# Fitting a nanobody to a DUF4279 domain-containing protein

The site on this target, a DUF4279 domain-containing protein from Acidobacteriaceae, posed a problem of mixed chemistry. Its strands carried acidic and aromatic side chains, while a neighbouring loop mixed nonpolar residues with charged ones. A binder had to cover greasy surface while compensating any charges it stripped of water. All structures and binding effects described here were computed, not measured.

Target sequence: MSQVLHPYFCLSGKFDPNEITRLLEIQPSRVKRIGDPGPPDAIGPRLGAEWCWQPEDDDSDHVGDQLAYLAGALSLKRERVADLSKKFFGTFHVYNQVSGINRDWFLSADTLRRIADLHVDIECENIRVTQDEEVRNDVR

Starting nanobody: QVQLVESGGGLVQAGGSLRLSCAASGFSISRHSMAWYRQAPGKEREWVAAIDPTGETKKYADSVKGRFTISRDNAKNTVYLQMNSLKPEDTAVYYCYVQRTLDYWGQGTQVTVSA

Structure prediction before any mutation:
Amino acid sequence: MSQVLHPYFCLSGKFDPNEITRLLEIQPSRVKRIGDPGPPDAIGPRLGAEWCWQPEDDDSDHVGDQLAYLAGALSLKRERVADLSKKFFGTFHVYNQVSGINRDWFLSADTLRRIADLHVDIECENIRVTQDEEVRNDVR
Amino acid sequence: QVQLVESGGGLVQAGGSLRLSCAASGFSISRHSMAWYRQAPGKEREWVAAIDPTGETKKYADSVKGRFTISRDNAKNTVYLQMNSLKPEDTAVYYCYVQRTLDYWGQGTQVTVSA
Repeated sequence: MSQVLHPYFCLSGKFDPNEITRLLEIQPSRVKRIGDPGPPDAIGPRLGAEWCWQPEDDDSDHVGDQLAYLAGALSLKRERVADLSKKFFGTFHVYNQVSGINRDWFLSADTLRRIADLHVDIECENIRVTQDEEVRNDVR
Repeated sequence: QVQLVESGGGLVQAGGSLRLSCAASGFSISRHSMAWYRQAPGKEREWVAAIDPTGETKKYADSVKGRFTISRDNAKNTVYLQMNSLKPEDTAVYYCYVQRTLDYWGQGTQVTVSA
């Protein structure tokens, strides 16, 4: 599995991804359609669609900054995103890069309010990075 | 951490029944399609059944239609597989599955159906 380290918004559910693109007027970074092949190590069809969008410049190491960036970027389309996230499943996927003993992250009340207004769930993935930065270049 | 834990497997005679459970933690299943897969020794993991977030749409592999029923209880964050009229061919490790941003699998639960 190739790991994507950039924060992104993902909508999942029973929908046509082309309709999401039209409604949000955002070109997605990745789509998966109902009926597409399922996971690579198994036989069977995909049963839910995904529509994911990765903002252009978002490489902060800090979860709070990633969430603030995602929420800020989508707040221009707040009502449409909120409606879709209520009807389907909207998620911000963010990364907490852990180096040595540092596991701290912070989320401001303003960012929390924006996320709540968008009706988007938060999914945070902890990523262990080495001191030589090899993880940042490719691996996940 | 996102986790799926299967339970309810075991040894049963042909014609018998088992109910598998898949308890999810670290996320809410309420907005996701869930599925069961199985893998018999020496074979590829194969899809068994799937259920949409509302429970209104259920789909089954042909080999289990009429015998297996998938269901969900979103309040308990749990998905179930009721397996009736079990056959030796149903012997496998059964896995719970959800696809979110990454694929998540449970550890599996062994079902063994004796003749």

Residues are numbered sequentially along each chain, not by an antibody scheme. At the start, the nanobody's framework lay against the target loop from Pro39 to Pro45, and its three binding loops, CDR1 to CDR3, all reached the target. This design was the first running best.

## Alanine in place of Ser30

This variant scored about level with the start and was not kept. Neither side chain at this CDR1 position made lasting contact with the target, so the hydroxyl probably contributed little.

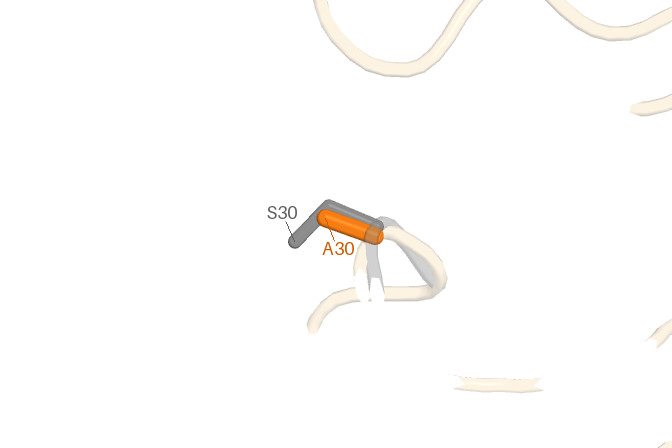
Alanine in place of Ser30, with the old side chain gray and the new orange; target residues, blue in close-ups, were too distant to draw. The close-ups each come from a single predicted structure, whose polar contacts are dashed; the text follows the consensus of the predictions, so the two can differ.

## Leucine in place of Arg31, tryptophan in place of Asp52, phenylalanine in place of Tyr97

Together these brought a large predicted loss and were dropped. Arg31 in CDR1 had rested on target Phe89 and paired with target Asp121. Asp52 in CDR2 had grazed target Lys14, and Tyr97 in CDR3 had met target Pro39. The variant could not be placed reliably, and no single replacement could be blamed.

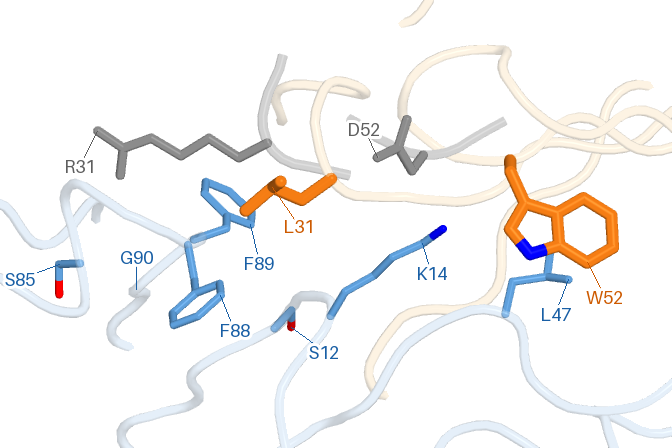
Leucine in place of Arg31 and tryptophan in place of Asp52, with target Lys14, Leu47 and Phe89.

## Arginine in place of Ser33, tryptophan in place of Thr57, phenylalanine in place of Tyr104

The variant scored far below the start, which remained the running best. Ser33 in CDR1 had brushed target Leu47, Thr57 in CDR2 had hydrogen-bonded to target Lys14, and Tyr104 in CDR3 had lacked a steady partner. Added bulk or the loss of threonine's hydroxyl may have hurt, but no dependable pose emerged.

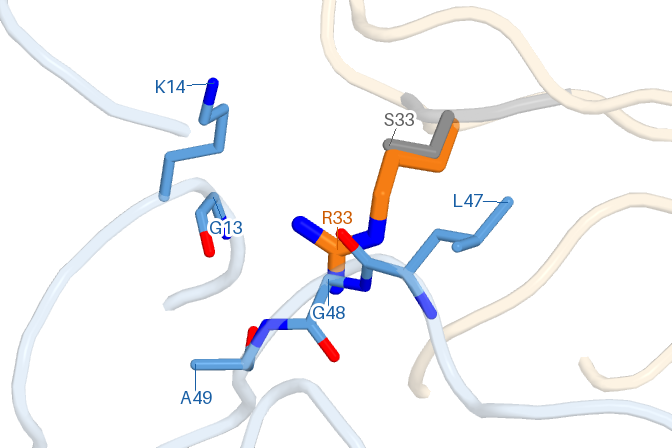
Arginine in place of Ser33, with target Lys14 and Leu47.

## Phenylalanine in place of Pro53

Predicted binding hardly changed, so proline stayed in CDR2. The new ring kept proline's contact with target Phe89 and added target Ser12. The binder shifted, gaining contacts elsewhere but losing backbone hydrogen bonds to target Ile43, perhaps an even trade.

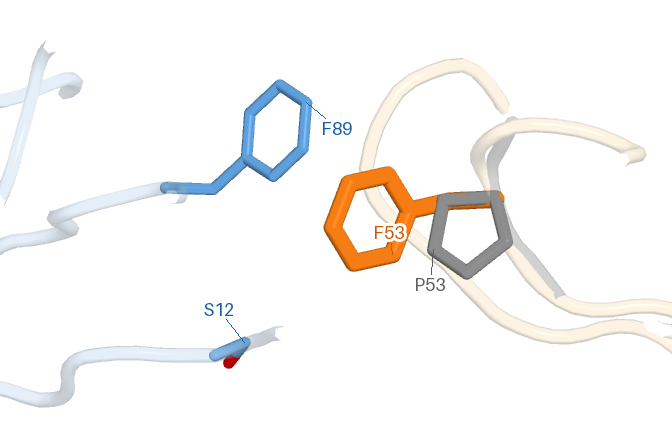
Phenylalanine in place of Pro53, with target Ser12 and Phe89.

## Tyrosine in place of His32, histidine in place of Asp52, valine in place of Leu102

This combination was predicted to bind worse and was set aside. The original residues had touched the target only lightly: His32 in CDR1 at Phe89, Asp52 at Lys14, and Leu102 in CDR3 at Met1 and Glu125. With the new pose uncertain, these contacts did not explain the loss.

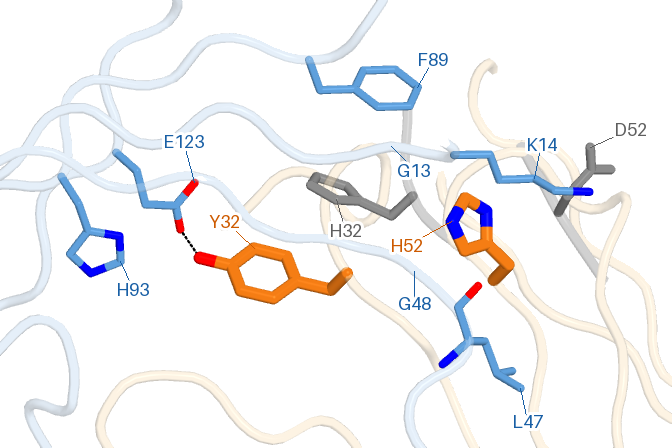
Histidine in place of Asp52 and tyrosine in place of His32, with target Lys14, Phe89 and Glu123.

## Serine in place of Arg31

This replacement alone was predicted to diminish binding greatly, so arginine stayed. The variant had no reliable pose, but serine was probably too short to cover target Phe89, and it had no charge to offer target Asp121. Losing arginine may also have harmed the earlier variant with leucine here.

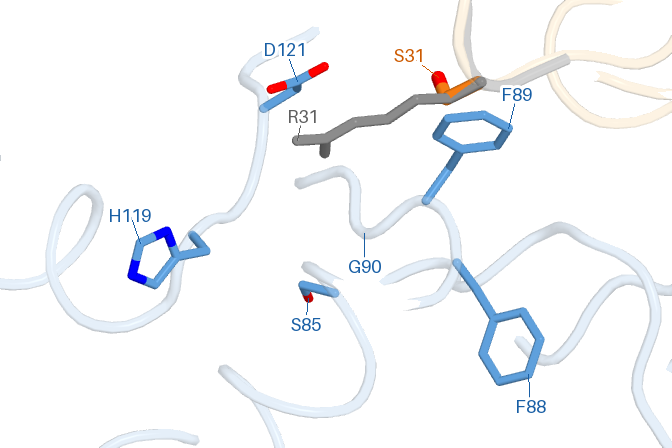
Serine in place of Arg31, with target Phe89 and Asp121.

## Leucine in place of Arg100

The variant scored above the start and became the running best. This CDR3 position gave up a salt bridge to target Glu123 and instead lay against target Glu125. The pose shifted: binder Gln99 gained a hydrogen bond to target Lys32, and binder Thr101 reached target Tyr95 and Glu125, although backbone bonds to target Ile43 disappeared. Leucine may have let the loop settle better, outweighing the lost charge pair.

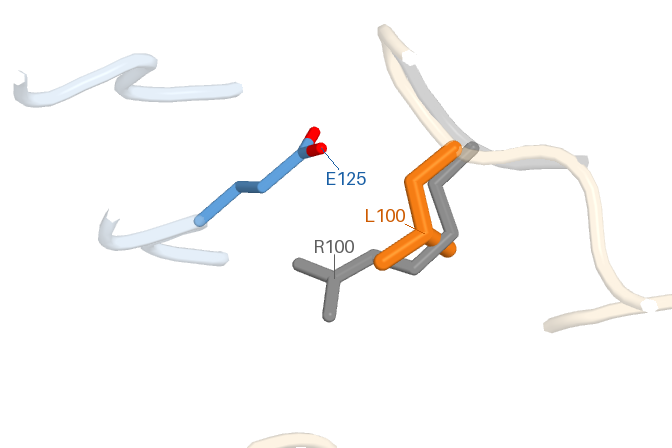
Leucine in place of Arg100, with target Glu125.

## Tyrosine in place of Ala50, isoleucine in place of Leu100, glutamate in place of Leu102

A large predicted loss ruled out this set. Ala50 in CDR2 had sat against target Leu47, Leu100 against target Glu125, and Leu102 against target Tyr95 and Ile127. Crowding at position 50 or a charge on that nonpolar patch could have been responsible, though there was no trustworthy pose to check.

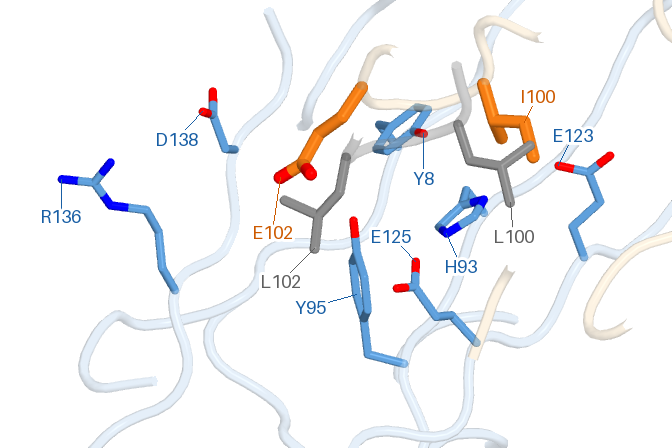
Glutamate in place of Leu102 and isoleucine in place of Leu100, with target Tyr95, Glu123 and Glu125.

## Histidine in place of Pro53, phenylalanine in place of Gln99, arginine in place of Tyr104

This variant was predicted to bind far worse than the running best and was discarded. Pro53 had contacted target Phe89. In CDR3, Gln99 had hydrogen-bonded to target Lys32 and Arg46, and Tyr104 to target Glu125 while touching target Ile127. Phenylalanine could not supply glutamine's bonds, one possible cause, but the pose was unresolved.

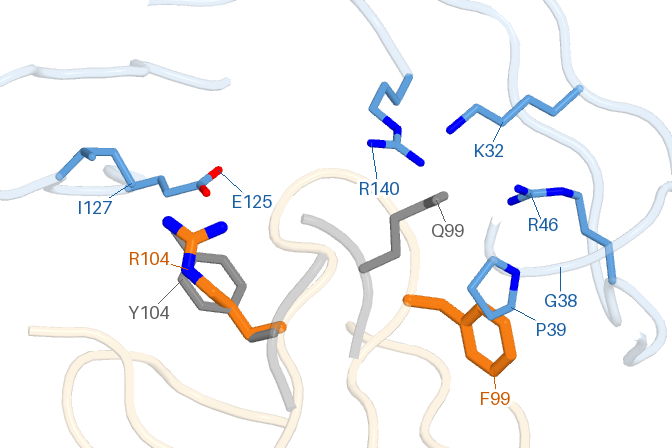
Phenylalanine in place of Gln99 and arginine in place of Tyr104, with target Lys32, Arg46, Glu125 and Ile127.

## Glutamate in place of Gln99, glycine in place of Thr101, phenylalanine in place of Leu102

These CDR3 replacements were predicted to boost binding, and all joined Leu100 in the running best. Glu99 turned the hydrogen bonds with target Lys32 and Arg46 into salt bridges and touched target Pro39, despite the like charge of target Glu50 nearby. Gly101 lost threonine's contacts with target Tyr8, His93 and Tyr95 but kept its backbone bond to target Glu125.

Phe102 retained leucine's contacts, including a backbone bond to target Glu125, and also reached target Leu5. Better charge pairing and wider nonpolar coverage were both plausible reasons, but their contributions could not be separated.

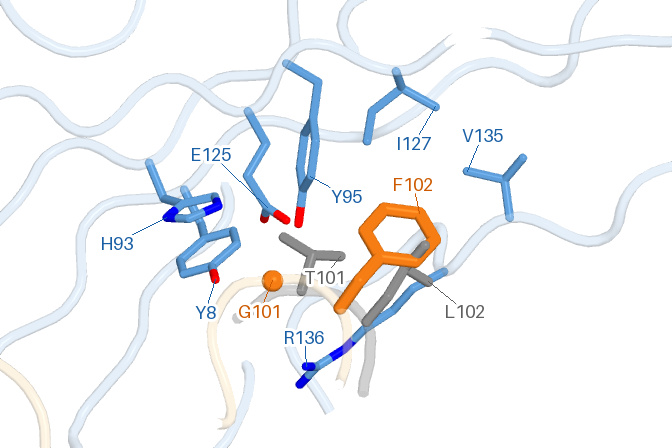
Phenylalanine in place of Leu102 and glycine in place of Thr101, with target Tyr8, Tyr95, Glu125 and Ile127.

## Aspartate in place of Ser33

The variant roughly tied with the running best and was not adopted. Aspartate met target Leu47 more fully than serine had, and binder Glu99 and Asp103 gained salt bridges to target Arg140. The extra contacts brought no evident predicted benefit.

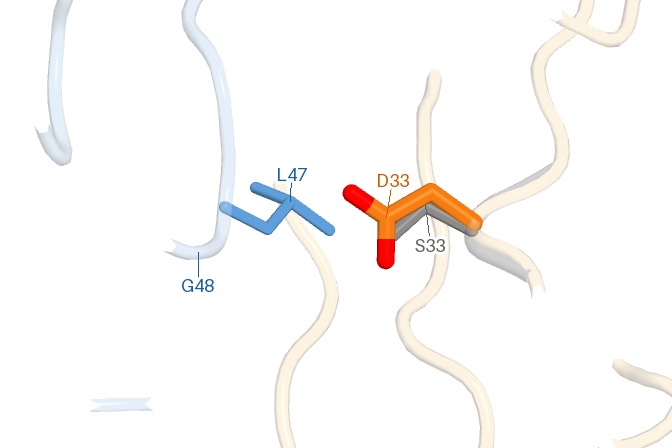
Aspartate in place of Ser33, with target Leu47 and Gly48.

## Arginine in place of Ser30

Predicted binding was essentially unchanged, and serine stayed. Like serine and alanine, arginine found no stable partner, although backbone bonds to target Asn126 appeared elsewhere. Position 30 seemed to lie outside the working interface.

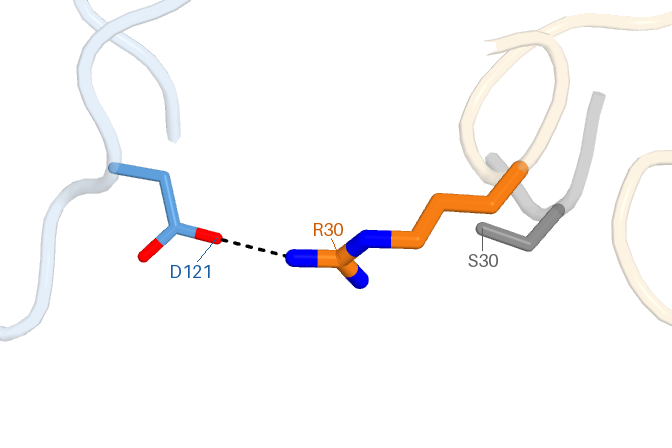
Arginine in place of Ser30, with target Asp121.

## Aspartate in place of His32, tyrosine in place of Glu99, asparagine in place of Phe102

This set scored far below the running best and was dropped. His32 had hydrogen-bonded to target Glu123, which aspartate might repel. Tyrosine lacked the charge for target Lys32 and Arg46, and asparagine was a polar substitute for a nonpolar ring. Without a credible pose, each remained a suspect.

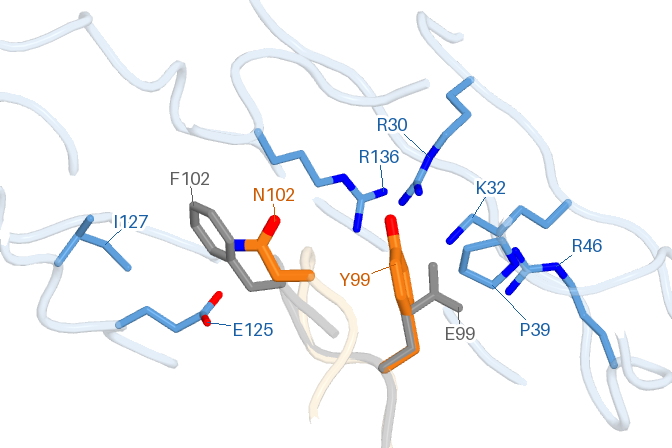
Tyrosine in place of Glu99 and asparagine in place of Phe102, with target Lys32, Arg46 and Ile127.

## Glycine in place of Phe102

The result was a large predicted loss, so phenylalanine was retained. Glycine lost the contacts with target Leu5, Tyr95 and Ile127, and only skimmed target Glu125, without the backbone bond. Other binder residues let go of target Ala42. This isolated change suggested that the side chain at 102 anchored CDR3, though glycine's flexibility may also have mattered.

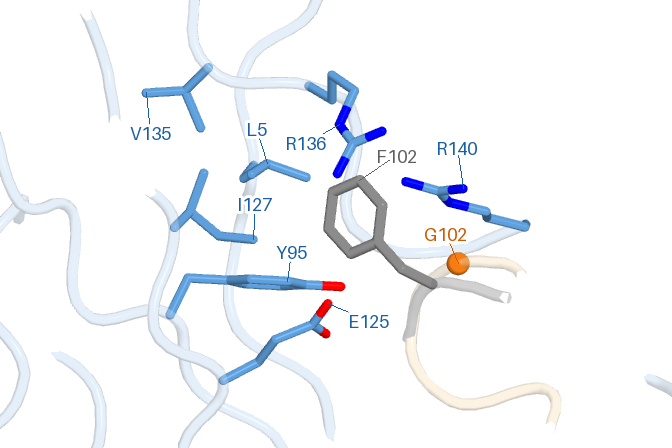
Glycine in place of Phe102, with target Leu5, Tyr95, Glu125 and Ile127.

## Serine in place of Asp103

This variant was predicted to bind better and became the running best. Both side chains at this CDR3 position merely grazed target Pro39, so the contacts did not explain the gain. Shedding a negative charge near acidic target strands was one possibility.

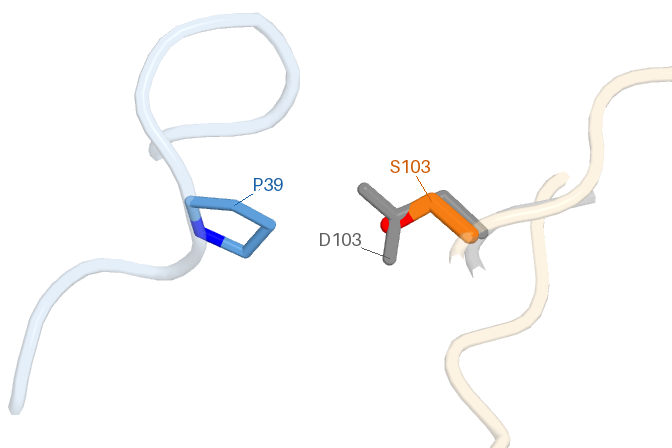
Serine in place of Asp103, with target Pro39.

## The resulting design and what the target favored

The overall best carried Glu99, Leu100, Gly101, Phe102 and Ser103, all in CDR3. It scored far above the start, with a confidently modelled interface.

Final nanobody: QVQLVESGGGLVQAGGSLRLSCAASGFSISRHSMAWYRQAPGKEREWVAAIDPTGETKKYADSVKGRFTISRDNAKNTVYLQMNSLKPEDTAVYYCYVELGFSYWGQGTQVTVSA

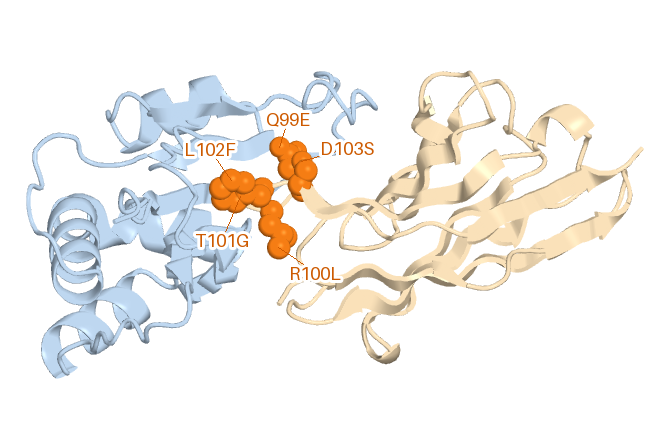
The final complex, with the target pale blue, the binder pale orange and side chains that differ from the start as orange spheres.

The predictions favored a CDR3 with a large nonpolar side chain at 102, against target Leu5, Tyr95 and Ile127, and leucine over arginine at 100. Backbone bonds from 101 and 102 held target Glu125. They also favored serine over aspartate at 103, and a combination placing glutamate at 99 beside target Lys32 and Arg46, although neither Glu99 nor Gly101 was tested alone.

Elsewhere, they favored keeping Arg31 against target Phe89. Binder Asp52 and Thr57 supplied polar partners for target Lys14, and framework aromatics covered the target loop around Ala42, though their individual worth was untested. The clearest things to avoid were small residues at 31 or 102. More tentatively, the predictions disfavored combinations that put bulky rings at 50, 52, 57 or 99, or polar side chains at 102.